The target is a HicB-like antitoxin domain-containing protein from Hyphomicrobiaceae.

Target sequence: MGTMKYVGLLDGSGDVWGVMIPDAPGVHGGGATPEEAIADATSALSEVAAMMAAEGSPIANPRPLPIVLADQSVIDHVAFCGATTVMIPLLSDA

Starting minibinder sequence: MSEFERRLRELAELVPDVKRSVIRILRKIERGEDPSYLVKALIRYVHRKTDDPRVKAVAEWLASQ

Structure prediction before any mutation:
């Protein structure tokens, strides 16, 4: 079994970058570079998954990339800010 | 509670989808980490999510900080 991976939508310019994870409600990452924003989103996903599990509502499994990209809210987000796709692993080593 | 914290909590009430990100921002502040990049990302997100003038007002205040 491999690590579950969630679609992330990376956008930004200059020194302000963000990642939004459509299938992990309320999960966002931010950073001064794309790499930092991706790392922050990875940490955010792990933290939020733990919070959801503690609430008795474990995070749902990720949807396949083609399904996520077909979602109208994702299409609109990409159009609004020129986002690109990254894959964010759900890490559970804590 | 600071005005910044109050406005973040207000945003989470108006846009429940960002509640967990607001919690993460508040945790960053407690730890002395810079929340500004996450705040900016969140503002971008809520502008796309809703046209509610209450949300826009809070988001603009946060952006002007």

Every structure and change in binding described here is computed; none has been measured.

## Candidate 1

What does Y37→R do in the binder's third helix?

Prediction: It ranks better than the start and becomes the working design. Like tyrosine, arginine rests against target G31 and A32, but it adds a salt bridge to target D15 and a hydrogen bond to that residue's backbone. Gaining a charge pair while keeping the packing probably explains the improvement.

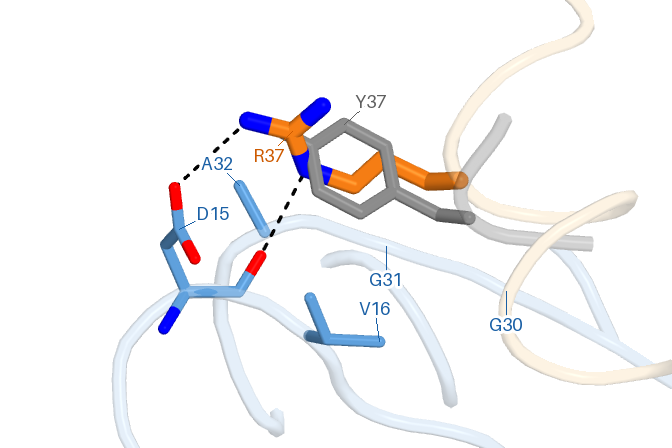
Y37→R near target D15, G31 and A32, with the old side chain gray, the new one orange and target residues blue. The close-ups each come from a single predicted structure, whose polar contacts are dashed; the text goes by what most predictions agree on, which may be fewer bonds.

## Candidate 2

How does R24→H, in the binder's second helix, fare?

Prediction: It comes out ahead and is kept. Arginine forms salt bridges with target D40 and E47 and bonds to the backbone of target H28. Histidine instead hydrogen-bonds to both acids and nestles against target D40, S43 and A44. A compact polar ring may fit this target helix better than a long charged chain.

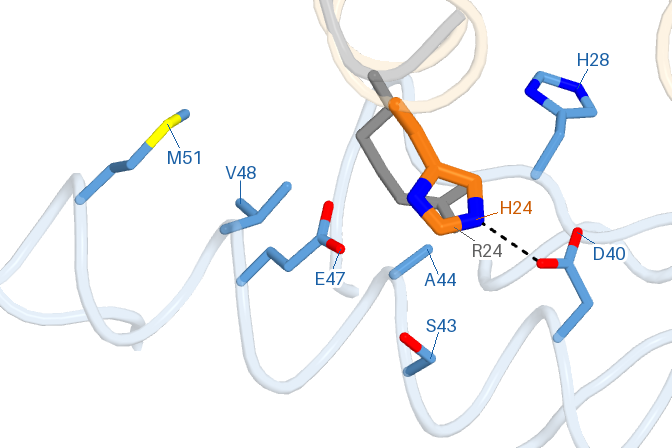
R24→H with target D40, S43, A44 and E47.

## Candidate 3

What follows from R20→Y, a turn earlier in the same helix?

Prediction: It ranks worse, so R20 stays. Arginine hydrogen-bonds to the backbone of target P25 and touches target G26 and V48. Tyrosine keeps V48 but leaves that loop, meeting target M51 and bonding to target E55. These new contacts apparently do not make up for those with the loop.

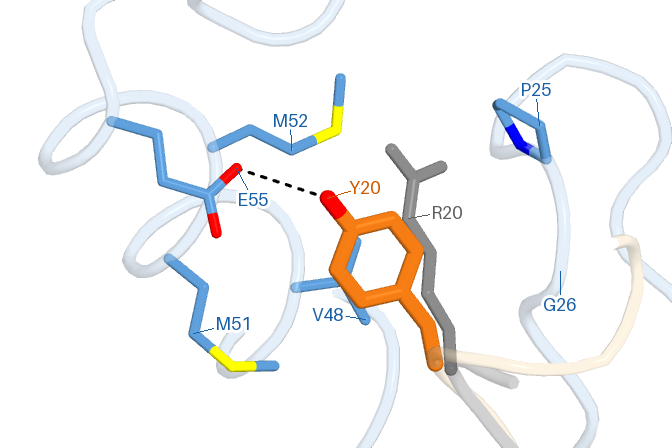
R20→Y among target P25, G26, V48, M51 and E55.

## Candidate 4

K28→R exchanges one positive side chain for another in the second helix. What happens?

Prediction: Predicted binding is greatly reduced, and K28 stays. Arginine retains the salt bridge to target D40 but not lysine's packing against it. Binder H24 also loses its hydrogen bond to D40, and binder S21 loses bonds to the target backbone at G26 and H28. The larger group may unsettle these neighbours.

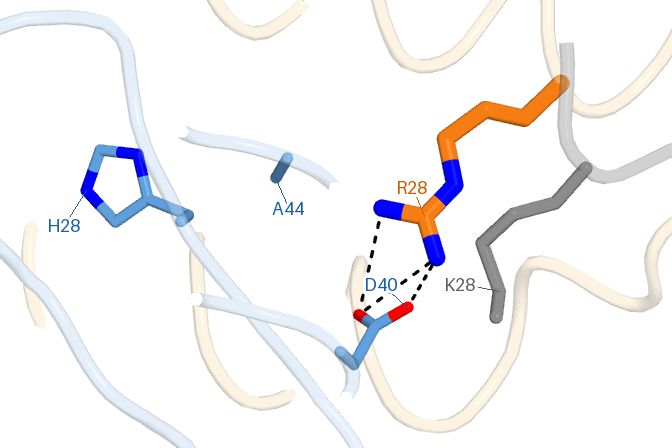
K28→R with target H28, D40 and A44.

## Candidate 5

And an aromatic ring there, K28→Y?

Prediction: It falls far behind and is dropped. Tyrosine cannot reproduce lysine's salt bridge to target D40, a plausible cause, but the modelled complex is too uncertain to say what the ring touches.

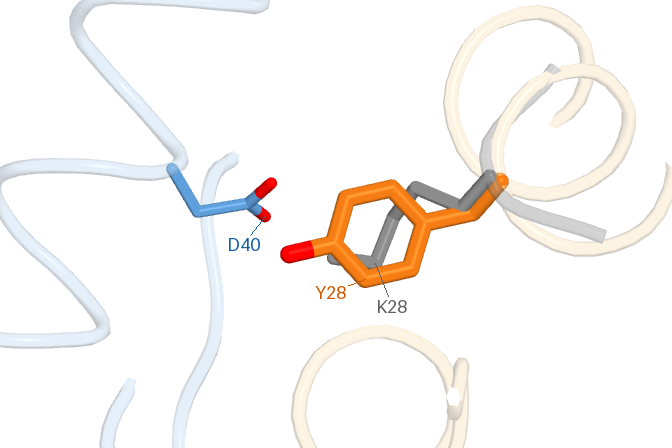
K28→Y beside target D40, with the variant laid onto the working design's pose.

## Candidate 6

What comes of A41→V in the third helix?

Prediction: Predicted binding is improved, and V41 joins the working design. Alanine only grazes the target strand at V16, W17 and G18, whereas valine settles onto G18. Glycine has no side chain, so it likely leaves room that valine's extra methyl groups fill. The gain comes despite a lost hydrogen bond between binder S21 and target H28.

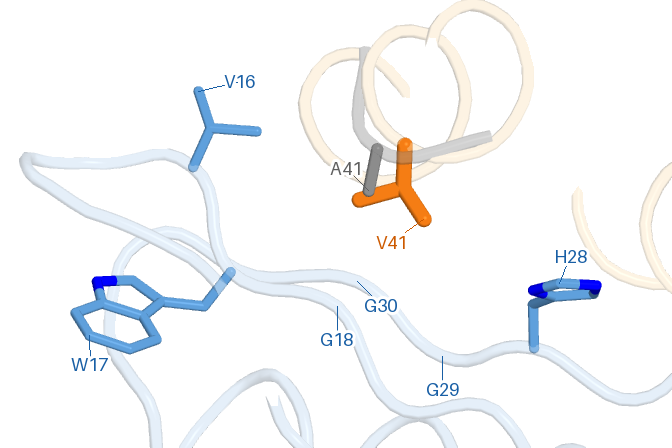
A41→V with target V16, W17 and G18.

## Candidate 7

How does V39→T, adding a hydroxyl nearby, rank?

Prediction: It ranks about the same, and V39 stays. Neither side chain makes lasting contact with the target, which probably explains why swapping between these similar shapes matters little.

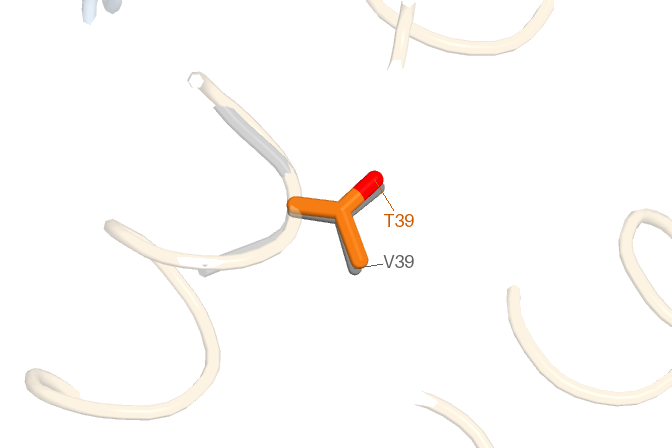
V39→T, with no target residue close enough to be drawn.

## Candidate 8

What is the combined effect of R44→K/R48→Y/A59→L?

Prediction: The set comes out ahead, and all three edits are carried forward. In the third helix, K44 preserves the salt bridge to target D11 and adds packing against target F80. Y48 keeps arginine's contact with F80 but gives up target H77. Position 59, in the fourth helix, has no steady contact before or after. Meanwhile, binder Y45 gains a hydrogen bond to target D11, and binder S21 regains its bond to target H28. The fit around D11 and F80 may be better, but no single edit can be credited.

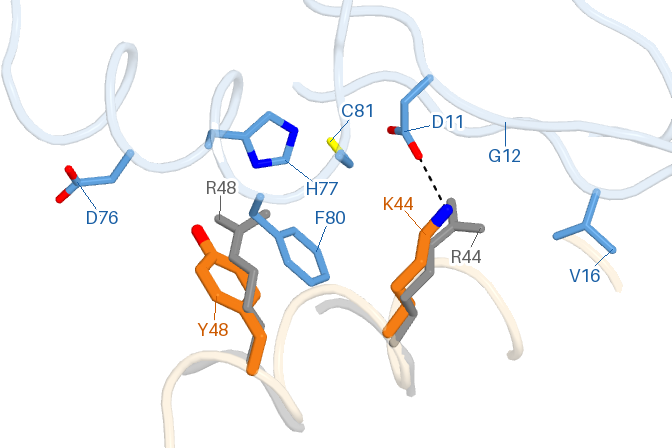
R44→K/R48→Y with target D11, H77 and F80.

## Candidate 9

What does K40→P do in the third helix?

Prediction: It ranks far worse, so K40 stays. Both residues lie against target V16, so that contact does not explain the result. Proline lacks the backbone hydrogen needed for helical bonding and may distort the helix.

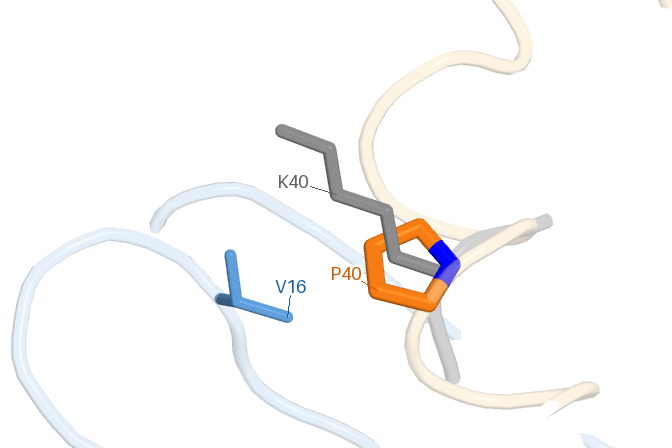
K40→P beside target V16.

## Candidate 10

How does the same helix take L38→H?

Prediction: It comes out behind and is set aside. Histidine covers target H28, G29 and G30 as leucine does, and adds a hydrogen bond to target D40. Binder S21, however, loses bonds to the target backbone. The rigid polar ring may sit less comfortably on this strand: an added hydrogen bond does not guarantee a gain.

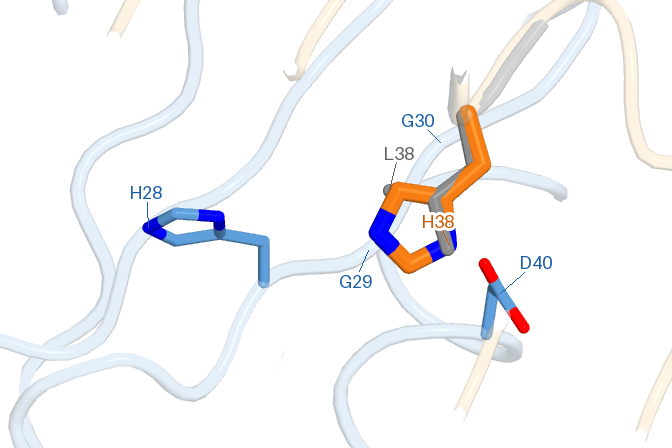
L38→H with target H28, G29, G30 and D40.

## Candidate 11

Where does R20→E/R31→E/L42→V land?

Prediction: Predicted binding is reduced, and none of the edits is kept. In the second helix, E20 touches target V48 but loses target P25 and G26, while E31 loses arginine's salt bridge to target E47. Position 42, in the third helix, only brushes target H28 either way. Adding negative charge opposite an acidic surface is a likely cause, though the edits are not separated.

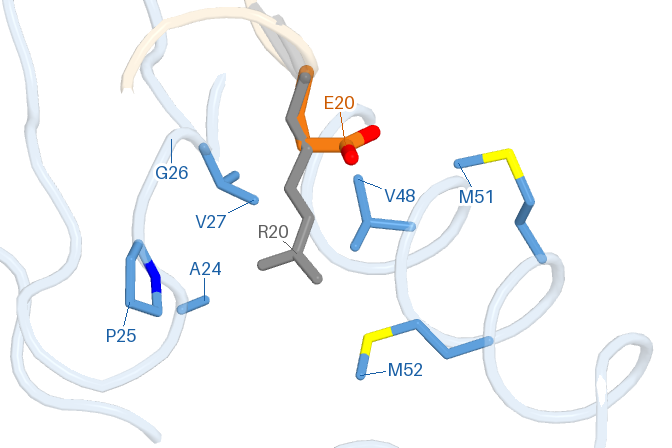
R20→E with target P25, G26 and V48.

## Candidate 12

What about a hydrophobic side chain through K28→L?

Prediction: It ranks far worse and is discarded. No reliable bound arrangement emerges, and leucine has no charge to pair with target D40. Taken with the arginine and tyrosine results, this suggests that both lysine's charge and its slender shape matter.

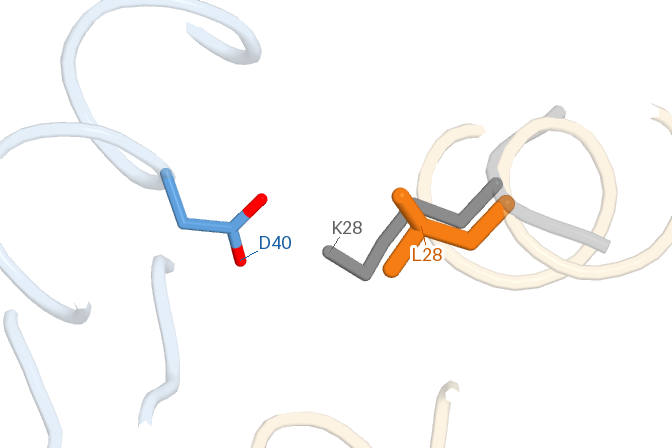
K28→L beside target D40, with the variant laid onto the working design's pose.

## Candidate 13

How does R20→L compare with the working design?

Prediction: Predicted binding is essentially unchanged, and R20 stays. Leucine loses the hydrogen bond to target P25 but still lies against target G26 and V48. Tyrosine and glutamate both lose G26, so packing there may count for more than the bond or the positive charge.

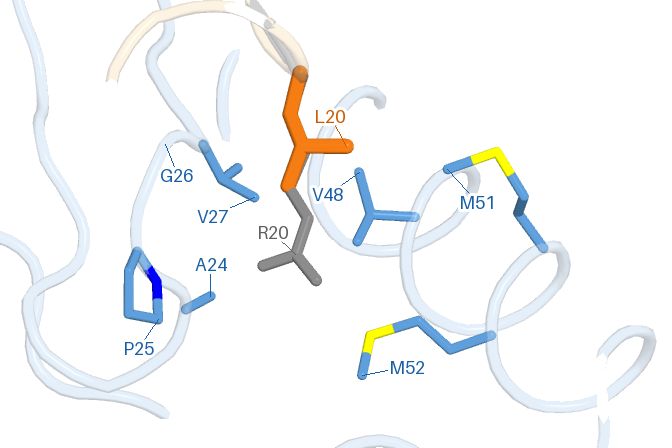
R20→L with target P25, G26 and V48.

## Candidate 14

What happens when L38→N introduces an amide?

Prediction: It comes out about level, and L38 stays. Asparagine gives up leucine's packing on target H28, G29 and G30 for a hydrogen bond to target D40, perhaps an even trade. Histidine makes that bond too, and both cost binder S21 its bonds to the target backbone at G26 and H28, so the contacts do not explain their different rankings.

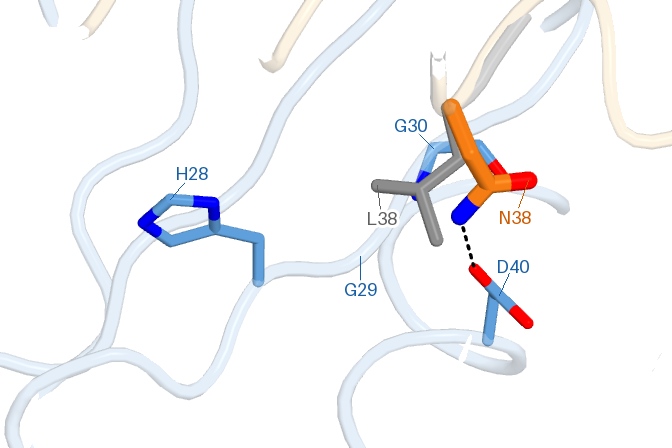
L38→N with target H28, G29, G30 and D40.

## Candidate 15

What does R37→W bring to the third helix?

Prediction: It ranks worse, leaving R37 in place. Tryptophan keeps the bond to the backbone of target D15 and the packing on target G31 and A32, and also reaches target V16. It loses the salt bridge to D15, which seems worth more than the added surface.

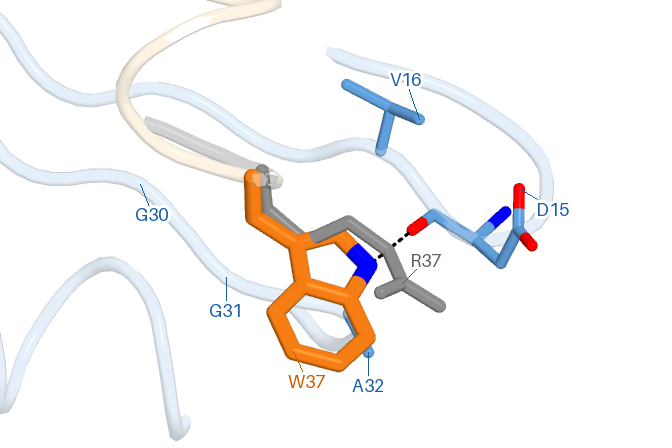
R37→W with target D15, V16, G31 and A32.

## Candidate 16

How does L42→M, further along that helix, turn out?

Prediction: The ranking hardly moves, and L42 stays. Leucine only skims target H28, and methionine finds no steady partner. Hydrogen bonds shift elsewhere, with binder Y45 gaining and S21 losing, but position 42 itself appears peripheral.

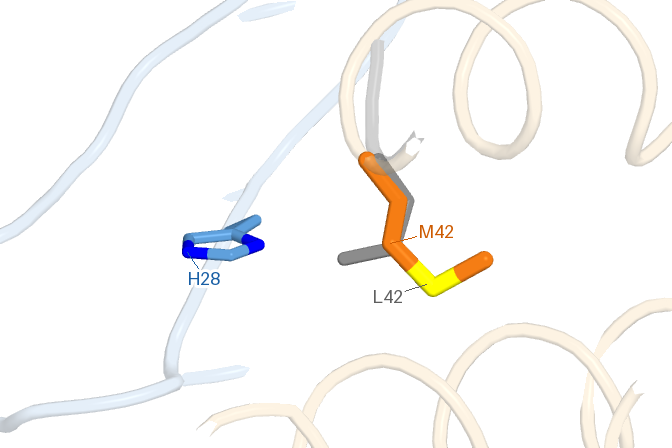
L42→M near target H28.

## Candidate 17

What results from R27→E/R37→L/Y45→W?

Prediction: The set comes out far behind and is dropped. E27, in the second helix, replaces a salt bridge to target E47 with a nearby like charge. L37 still touches target G31 and A32 but loses target D15. W45 keeps the hydrogen bond to target D11 and spreads onto target G18, V19 and M20. The lost charge pairs plausibly dominate, but tryptophan's own effect remains unknown.

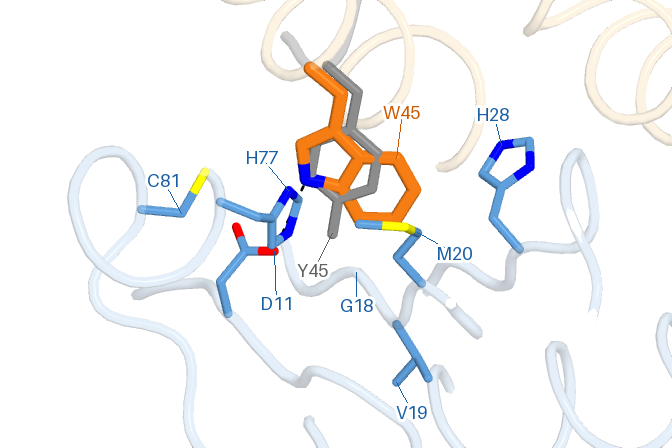
Y45→W with target D11, G18, V19, M20, H28 and H77.

## Candidate 18

What about R27→K on its own?

Prediction: It ranks about level, and R27 stays. Lysine loses the salt bridge, only grazing target E47 and M51. That bridge appears dispensable, perhaps because binder H24 and R31 also engage E47.

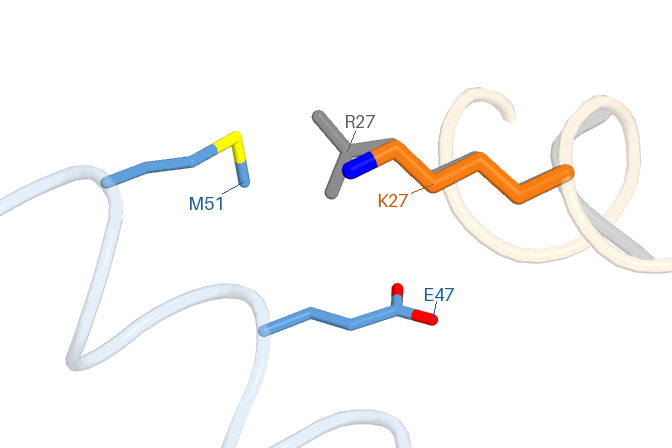
R27→K with target E47 and M51.

## Candidate 19

How does L38→M, an exchange of hydrophobic side chains, fare?

Prediction: Predicted binding is sharply reduced, so L38 stays. Methionine touches target H28 and G29 but misses G30, while binder H24 and K28 lose packing on target S43 and D40, respectively. Its longer chain may disturb the fit. Lost strand packing alone cannot explain so large a drop, since asparagine loses more and ranks level.

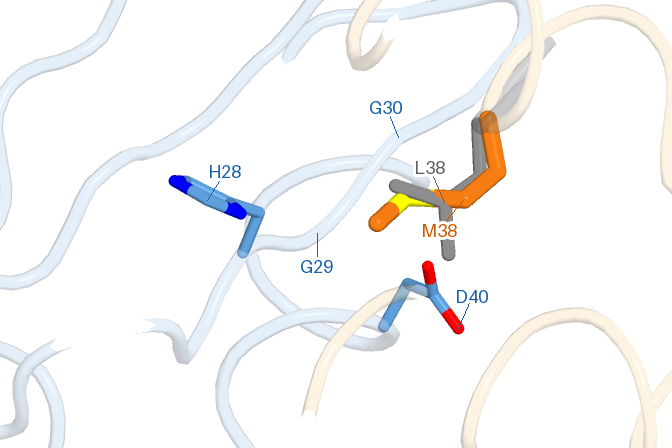
L38→M with target H28, G29, G30 and D40.

## What the predictions favor

The best design is candidate 8, carrying R24→H/Y37→R/A41→V/R44→K/R48→Y/A59→L. It ranks far better than the start, and its interface is predicted with confidence.

Final sequence: MSEFERRLRELAELVPDVKRSVIHILRKIERGEDPSRLVKVLIKYVHYKTDDPRVKAVLEWLASQ

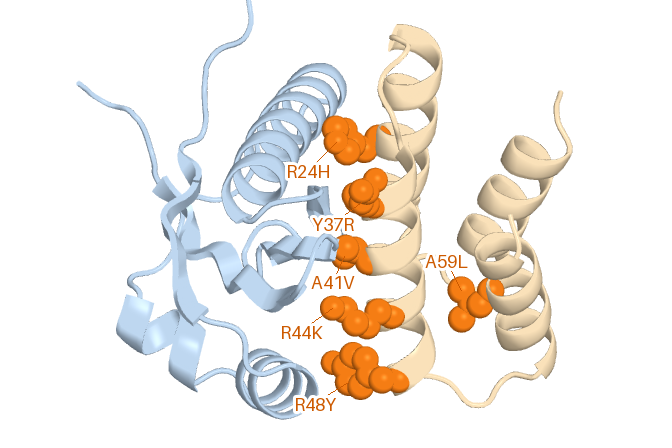
The final complex, with the target pale blue, the binder pale orange and side chains that differ from the start as orange spheres.

The predictions favor two binder helices that meet the target's acids with well-fitted partners. On the second helix, they prefer lysine at 28 against target D40 and histidine at 24 between target D40 and E47. Binder S21 bonds to target G26 and H28, while position 20 accepts arginine or leucine against target G26 and V48.

On the third helix, they favor arginine at 37 for target D15, valine at 41 over target G18, and leucine at 38 along target H28 to G30, with asparagine tolerated. Binder K44, Y45 and Y48 together supply charge and aromatic surface around target D11, H77 and F80.

They disfavor proline at binder position 40, tyrosine at 20, tryptophan at 37, histidine or methionine at 38, and every replacement tried at 28. Glutamates on the second helix's contact face also look unfavorable, although that evidence comes only from combined edits.